User: The target is a MoaD/ThiS family protein from a Dehalococcoidia bacterium: MAARVYLPAQLARLYQLQPPLEVNGARVRDIIAELDRLYPGIKDRLTEGRSLRPYILVFVNREPADLDAQVPPDAEVRFVAAVAGGWRTKTFLNRSRRRE

The starting minibinder is: SSLEEFERLGRELRSAFKRAAREDGEALERFARFFERMFEGMKVVIREPDPDSREDFIAFLEILEDYIREKVGDPEFERVISRFLELFRRLVQ

Backbone model:
């Protein structure tokens, strides 16, 4: 069974998605890879290199998790953002603009 | 002021995390780290309302409250998180 995935509210709005999303993946990192396949670019908003971005939290069945956490069948996977302000108004959304 | 009360309850939560961490191990430590990251953002949202950030912060606090109630069972910790969440909801209204 696919996991029921909730994105940070700001990110869901940016991509015009209505959680929960049904996404297959055995681990949190596999969930993110599948999300990126479905919604190109979303992985870069959740991760930096091989880690979750410092302000992104993930819970599997309401327990704290990381990228290596197992995702049981039909699990709830919830991503939340620990920052104020929208993706479109912070440094994460402004990477397409030139920086010094 | 209400922001001063919010910061006071935040400090009480920090103390409760420290008190409980020996018994609950890794999960509660992770919650404590998450709380520290979210607390500054919560203060920003209190000053400048942002429905999306509010939704995420409330989701975190509700998950934490449920964890404390079901897995920690410390009445003082439960009282503090419940009061913190109630105050946050009121301040971001």
């Amino acid at each position: 069974m696919a996991a029921r995935v909730y994105l940070p509210a700001q990110l869901a709005r940016l991509y015009q998605l209505q959680p929960p999303l049904e996404v297959n993946g055995a681990r949190v990192r596999d969930i993110i890879a599948e999300l990126d396949r479905l919604y190109p670019g979303i992985k870069d908003r959740l991760t930096e290199g091989r880690s979750l971005r410092p302000y992104i939290l993930v819970f599997v069945n309401r327990e704290p998790a990381d990228l290596d956490a197992q995702v049981p069948p039909d699990a709830e996977v919830r991503f939340v953002a620990a920052v104020a302000g929208g993706w479109r108004t912070k440094t994460f959304l402004n990477r397409s603009r030139r920086r010094e | 002021s209400s922001l001063e009360e919010f910061e006071r309850l935040g400090r009480e939560l920090r103390s409760a995390f420290k008190r409980a961490a020996r018994e609950d191990g890794e999960a509660l430590e992770r919650f404590a780290r998450f709380f520290e990251r979210m607390f500054e953002g919560m203060k920003v949202v209190i000053r400048e309302p942002d429905p999306d950030s509010r939704e995420d912060f409330i989701a975190f606090l509700e998950i934490l409250e449920d964890y404390i109630r079901e897995k920690v069972g410390d009445p003082e910790f439960e009282r503090v998180i419940s009061r913190f969440l109630e105050l946050f909801r009121r301040l971001v209204q």

Where do they meet?

Model: Every structure and binding verdict here comes from computation rather than measurement. The binder's second and third helices cover target strand residues Leu57, Phe59 and Val80 and nearby loops. Binder Phe31, Phe34, Met38, Phe60 and Ile63 supply nonpolar contacts, while binder Arg30, Asp52 and Lys71 form salt bridges with target Asp66, Arg13 and Glu63, respectively. This design is the current lead until a mutant improves on it.

User: In helix 3, binder Asp56 touches target Pro8 and Val80 and hydrogen-bonds to the backbone of Ala9 and Ala81. What does D56K do?

Model: It is expected to reduce affinity sharply. No reliable bound arrangement emerges. Lysine is longer and oppositely charged, and probably cannot replace aspartate as a hydrogen-bond acceptor.

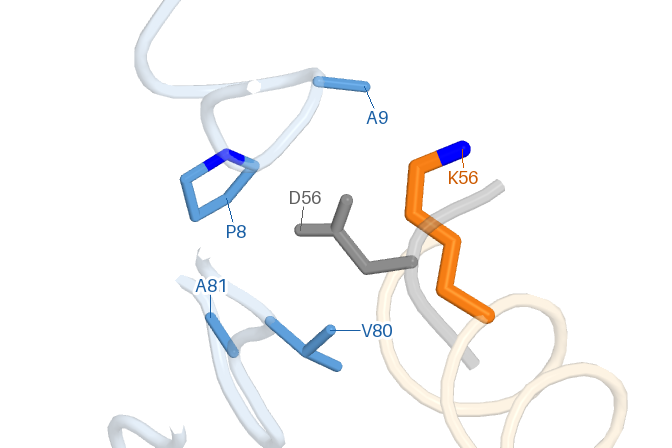
D56K with target Pro8, Ala9, Val80 and Ala81, showing the old side chain in gray, the new in orange and target residues in blue. These views use one predicted model apiece and draw its polar contacts as dashes; only those that persist from model to model count as bonds in the text.

User: What about S15E+S53A? Binder Ser15 has no lasting target contact, while Ser53 hydrogen-bonds to the target backbone at Val83 and Gly85.

Model: Predicted affinity is about the same, and neither edit is kept. Glu15 stays out of the interface, and Ala53 only grazes target Gln10 and Val83. The serine's hydrogen bonds appear dispensable in this pairing.

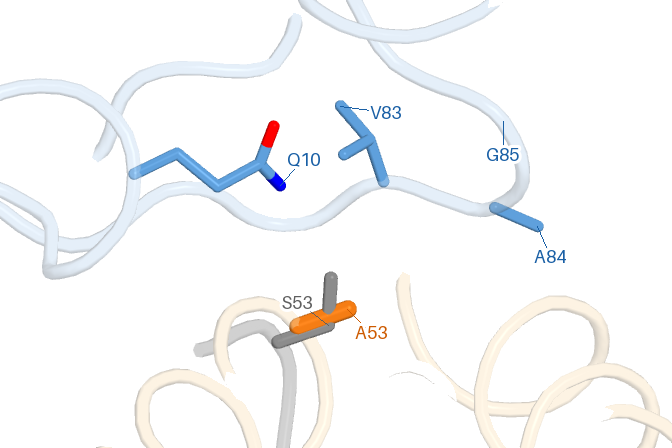
S53A beside target Gln10, Val83, Ala84 and Gly85.

User: Binder Phe57, in helix 3, rests against target Ala82 and Val83. How does F57Q fare?

Model: The edit is computed to be favorable and enters the current lead. Gln57 merely brushes target Val83, and binder Val45 and Phe60 lose some packing, so the contacts don't explain the gain. A polar side chain may better suit this loop's backbone.

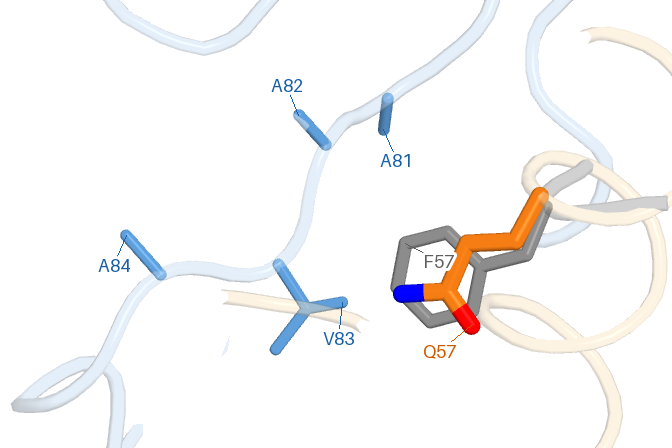
F57Q alongside target residues Ala81 through Ala84.

User: In helix 2, binder Met38 lies against target Leu57 and Ala82. What happens with M38K?

Model: This mutant is expected to be a much weaker binder. Lys38 keeps both contacts and adds a hydrogen bond to the backbone of target Ala81, but binder Asp56 loses its own bond there. Placing a charge among nonpolar groups probably costs more than the new bond repays.

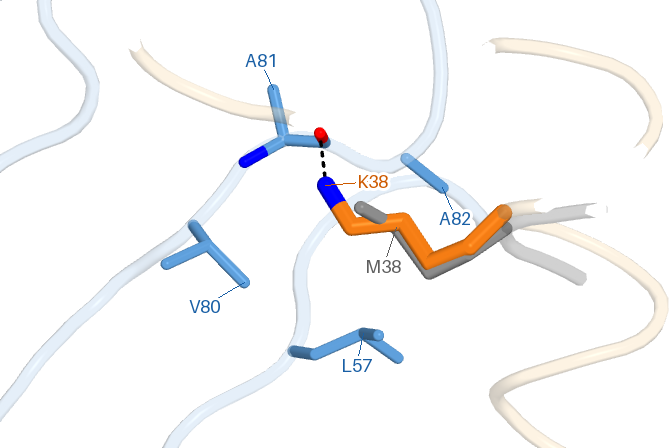
M38K among target Leu57, Val80, Ala81 and Ala82.

User: And M38V, replacing that same methionine beside target Leu57 and Ala82?

Model: It is expected to reduce affinity. Val38 reaches target Ala82 but not Leu57. Valine is nonpolar, but its short, branched side chain likely fills the space less well and is less suited to a helix.

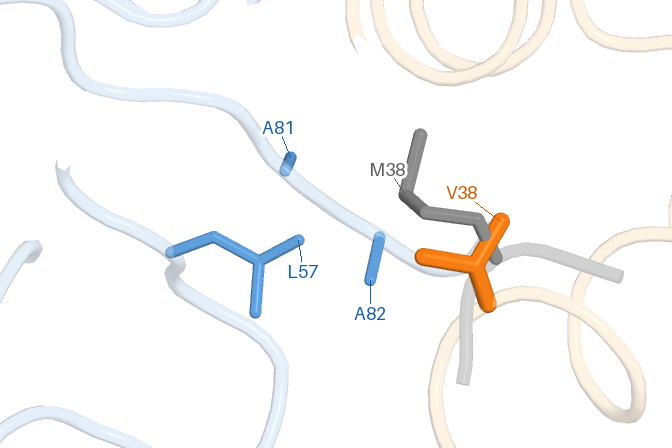
M38V near target Leu57, Ala81 and Ala82.

User: Binder Val44 skims target Ala84 and Gly85, and binder Ala59 skims target Arg78 and Val80. What does V44P+A59E give?

Model: The pair is computed to be strongly unfavorable. The binder shifts, leaving Pro44 without a stable contact and Glu59 just grazing target Ala9. Proline may distort helix 2, or glutamate may fit poorly near target Val80; their effects can't be separated.

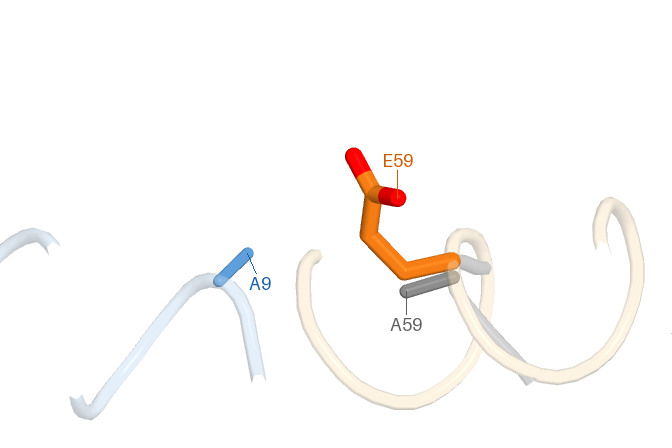
A59E near target Ala9, with the old binder overlaid on the new pose.

User: How about E55P+D56S? Binder Glu55 touches target Ala9, and binder Asp56 bridges the backbones of target Ala9 and Ala81.

Model: A weaker binder is expected. Pro55 hardly reaches target Ala9, while Ser56 contacts target Val80 and bonds to Ala81 but not Ala9. Serine may be too short to span both segments, and proline may also strain helix 3.

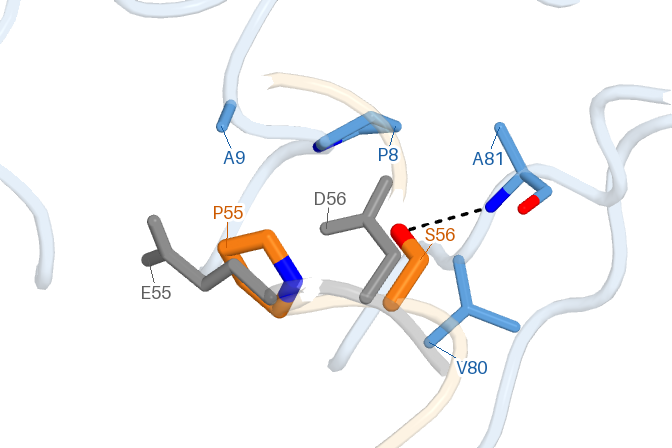
E55P+D56S with target Pro8, Ala9, Val80 and Ala81.

User: Binder Phe31 sits against target Phe59 and Pro64, and binder Ala59 lightly touches target Arg78 and Val80. What of F31Q+A59T?

Model: Together they are expected to reduce affinity greatly. Gln31 has no persistent target contact, while Thr59 meets target Arg78. Lost aromatic packing from helix 2 is a plausible cause, though neither edit is isolated.

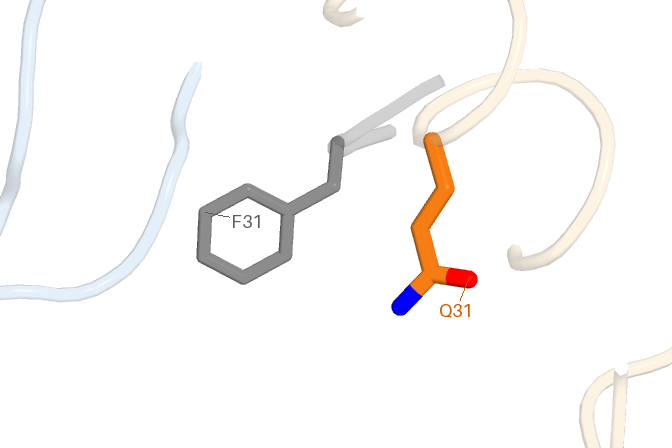
F31Q, with the old binder overlaid on the new pose and no target residue close enough to draw.

User: Binder Phe34 covers target Leu57, Phe59 and Pro64, and binder Ile63 meets target Phe59 and Arg62. What follows from F34M+I63Q?

Model: This is computed to be highly unfavorable. The binder cannot be placed with confidence, so its new contacts are unknown. Both edits alter the nonpolar cover over target Phe59, and either or both could be responsible.

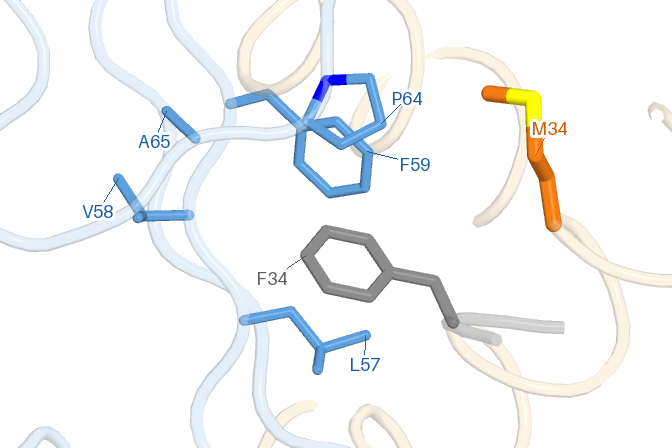
F34M overlaid on the earlier pose, with target Leu57, Phe59 and Pro64.

User: Early in helix 3, binder Asp52 touches target Ala9 and Gln10 and forms a salt bridge with Arg13. What does D52V do?

Model: Expected affinity is essentially unchanged, so Asp52 stays. Val52 lies against the same target residues without the salt bridge, suggesting that packing can stand in for the charge pair.

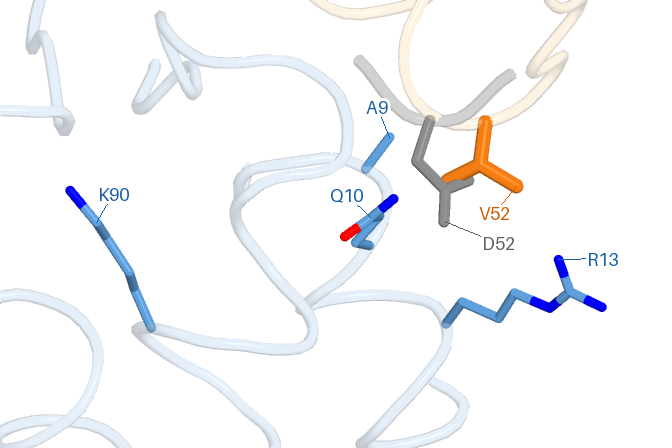
D52V beside target Ala9, Gln10, Arg13 and Lys90.

User: And D52G, at that same contact with target Ala9, Gln10 and Arg13?

Model: That mutant is expected to be a far weaker binder. Gly52 makes only faint contact with those residues. Taken with valine, this suggests the position needs a side chain, whether for packing or because glycine loosens the helix.

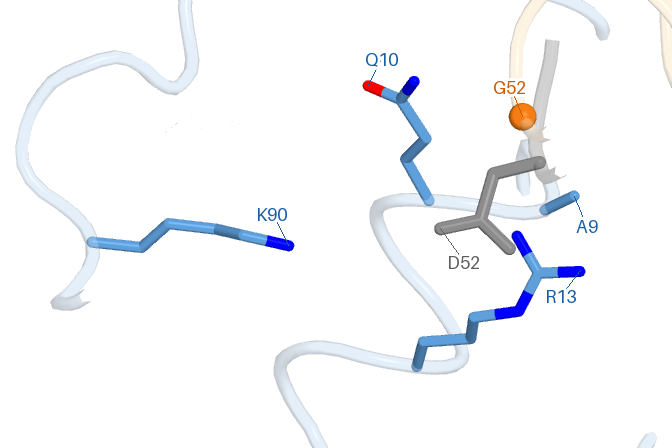
D52G beside target Ala9, Gln10, Arg13 and Lys90.

User: Binder Val44, in helix 2, brushes target Ala84 and Gly85. How does V44L compare?

Model: It is computed to be roughly neutral and isn't kept. Leu44 makes no consistent target contact, and binder Phe34 moves toward target Ile56, Val80 and Ala82. Valine's light touch probably contributes little.

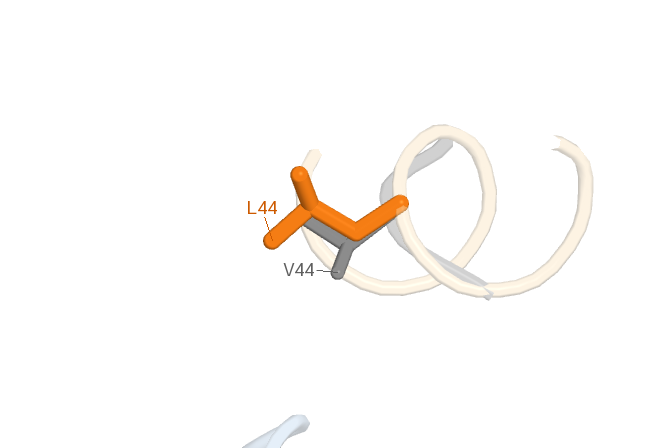
V44L, with the old binder overlaid on the new pose and no target residue near enough to show.

User: What about F34W+E55Y? Binder Phe34 contacts target Leu57, Phe59 and Pro64, and binder Glu55 contacts target Ala9.

Model: Little change in affinity is expected, and the current lead stands. Trp34 and Tyr55 keep their predecessors' partners. Position 34 apparently has room for a larger aromatic ring, at least alongside Tyr55.

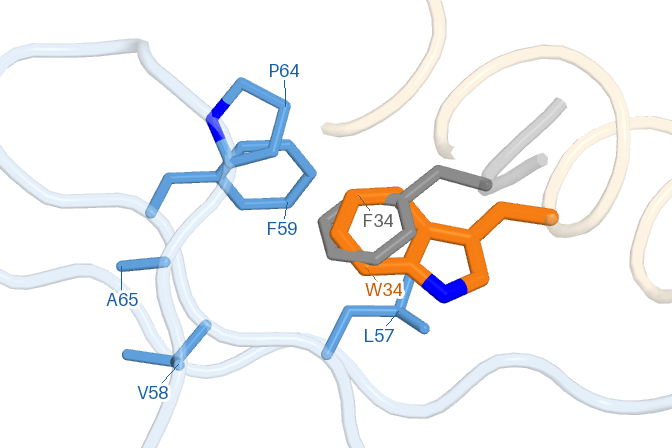
F34W with target Leu57, Phe59 and Pro64.

User: Binder Ala16, in helix 1, has no regular target contact, and Ala59 grazes target Arg78 and Val80. What does A16M+A59T do?

Model: The pair is expected to enhance affinity, and both edits join F57Q in the current lead. Thr59 settles against target Val80, as does binder Met38, and binder Phe60 regains target Leu57. Met16 stays off the interface. Threonine may fill a small gap, but methionine could act within the binder, so neither gets sole credit. The result also points to F31Q as the likelier problem in F31Q+A59T.

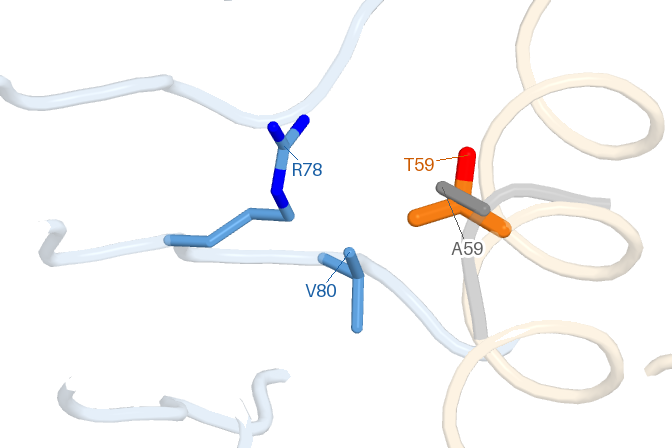
A59T next to target Arg78 and Val80.

User: Binder Ala27, in helix 2, just reaches target Glu63 and Pro64. What happens with A27F?

Model: It is computed to be very unfavorable. Phe27 presses against target Pro64 and Ala65, but the binder shifts and its Arg30 loses the salt bridge to target Asp66. The ring is probably too bulky for the previous fit.

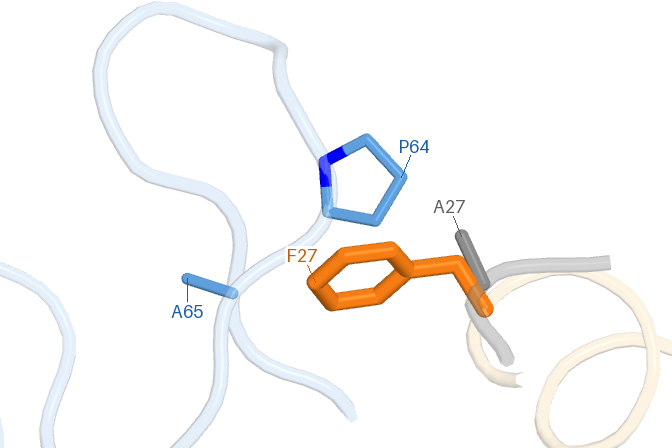
A27F by target Pro64 and Ala65, with the old binder overlaid on the new pose.

User: In the current lead, binder Arg37 only skims target Pro54, Ile56, Leu57 and Ala82. How does R37L fare?

Model: This mutant is expected to be a stronger binder and becomes the current lead. Leu37 lightly touches target Pro54, Tyr55 and Ala82. Binder Phe34 trades target Phe59 and Pro64 for Tyr55, Ile56 and Ala82, and binder Met38 leaves target Leu57. Leucine may suit these largely nonpolar surroundings better than a charge. Similar rearrangements occur in mutants that don't improve, so the contacts alone don't explain it.

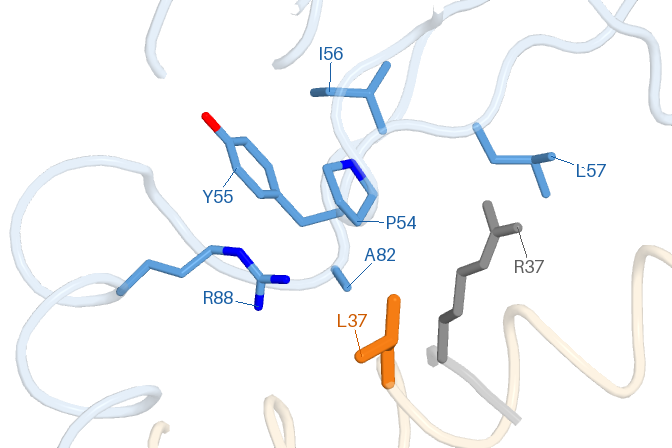
R37L among target Pro54, Tyr55, Ile56, Leu57 and Ala82.

User: Binder Asp66, in helix 3, forms a salt bridge with target Arg62. What about D66E?

Model: Computed affinity holds about level, and Asp66 remains. Glu66 keeps the bridge and adds packing against that arginine, so either acidic side chain seems to serve.

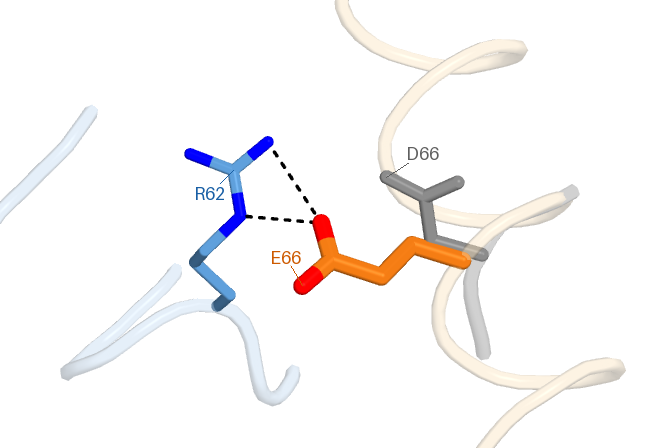
D66E with target Arg62.

User: Binder Glu7, in helix 1, has no sustained target contact. What does E7G do?

Model: The edit is computed to be about neutral and isn't carried forward. Gly7 also stays clear of the target, although some helix 2 contacts rearrange. Lying outside the interface probably makes this position tolerant.

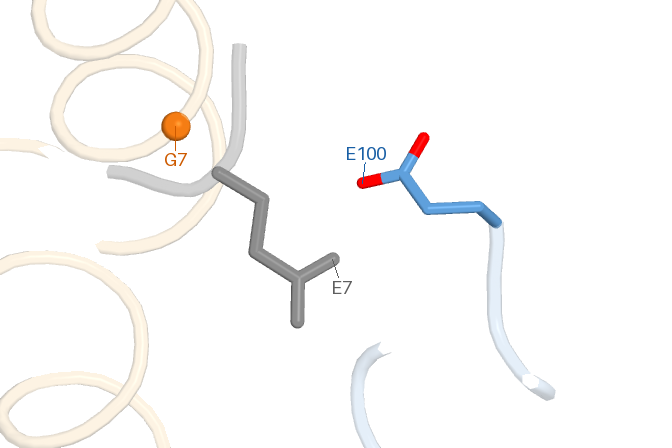
E7G with target Glu100.

User: Binder Phe60, in helix 3, rests on target Leu57 and Phe59. How does F60M compare?

Model: It is expected to reduce affinity substantially. Met60 touches the same residues, while binder Thr59 loses target Val80. A flexible chain probably cannot reproduce the broad, rigid surface of the ring.

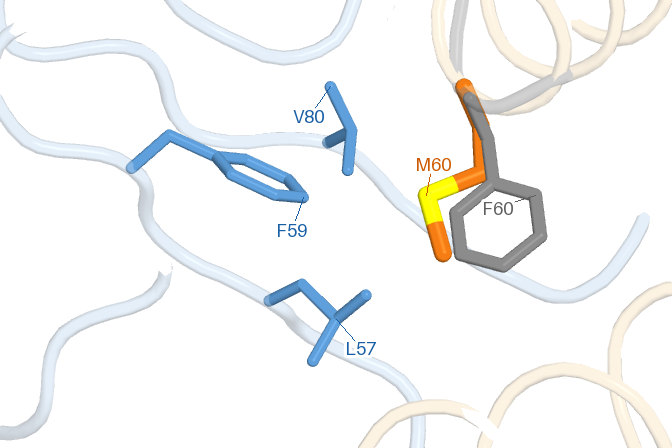
F60M with target Leu57, Phe59 and Val80.

User: Which design is best overall?

Model: The current lead, A16M+R37L+F57Q+A59T, is expected to be a much stronger binder than the start, and its interface is predicted with confidence. Its sequence is: SSLEEFERLGRELRSMFKRAAREDGEALERFARFFELMFEGMKVVIREPDPDSREDQITFLEILEDYIREKVGDPEFERVISRFLELFRRLVQ

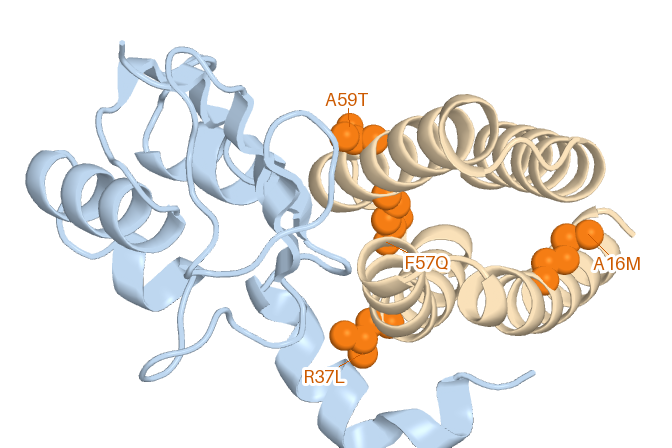
The whole final complex, with the target pale blue, the binder pale orange and side chains that differ from the start as orange spheres.

User: What does this target want from a binder?

Model: The predictions favor a nonpolar core around target Leu57, Phe59 and Ala82. On the binder, that means aromatic Phe60 and long, uncharged Met38. Paired edits also suggest keeping aromatic rings at positions 31 and 34 and nonpolar Ile63. Beside this core, they favor binder Asp56 bridging the backbones of target Ala9 and Ala81, and a side chain at binder position 52, where aspartate and valine both serve.

Toward the edges, the predictions favor binder Leu37 and polar Gln57, which in the final model hydrogen-bonds to the backbone of target Ala82. Binder Thr59, against target Val80, is favored together with binder Met16, and either acid at binder position 66 pairs with target Arg62.

In the binder, they argue against lysine at 38 or 56, valine at 38, glycine at 52, methionine at 60 and a bulky ring at 27. Prolines in the contacting helices also look best avoided, though they appear only alongside other edits.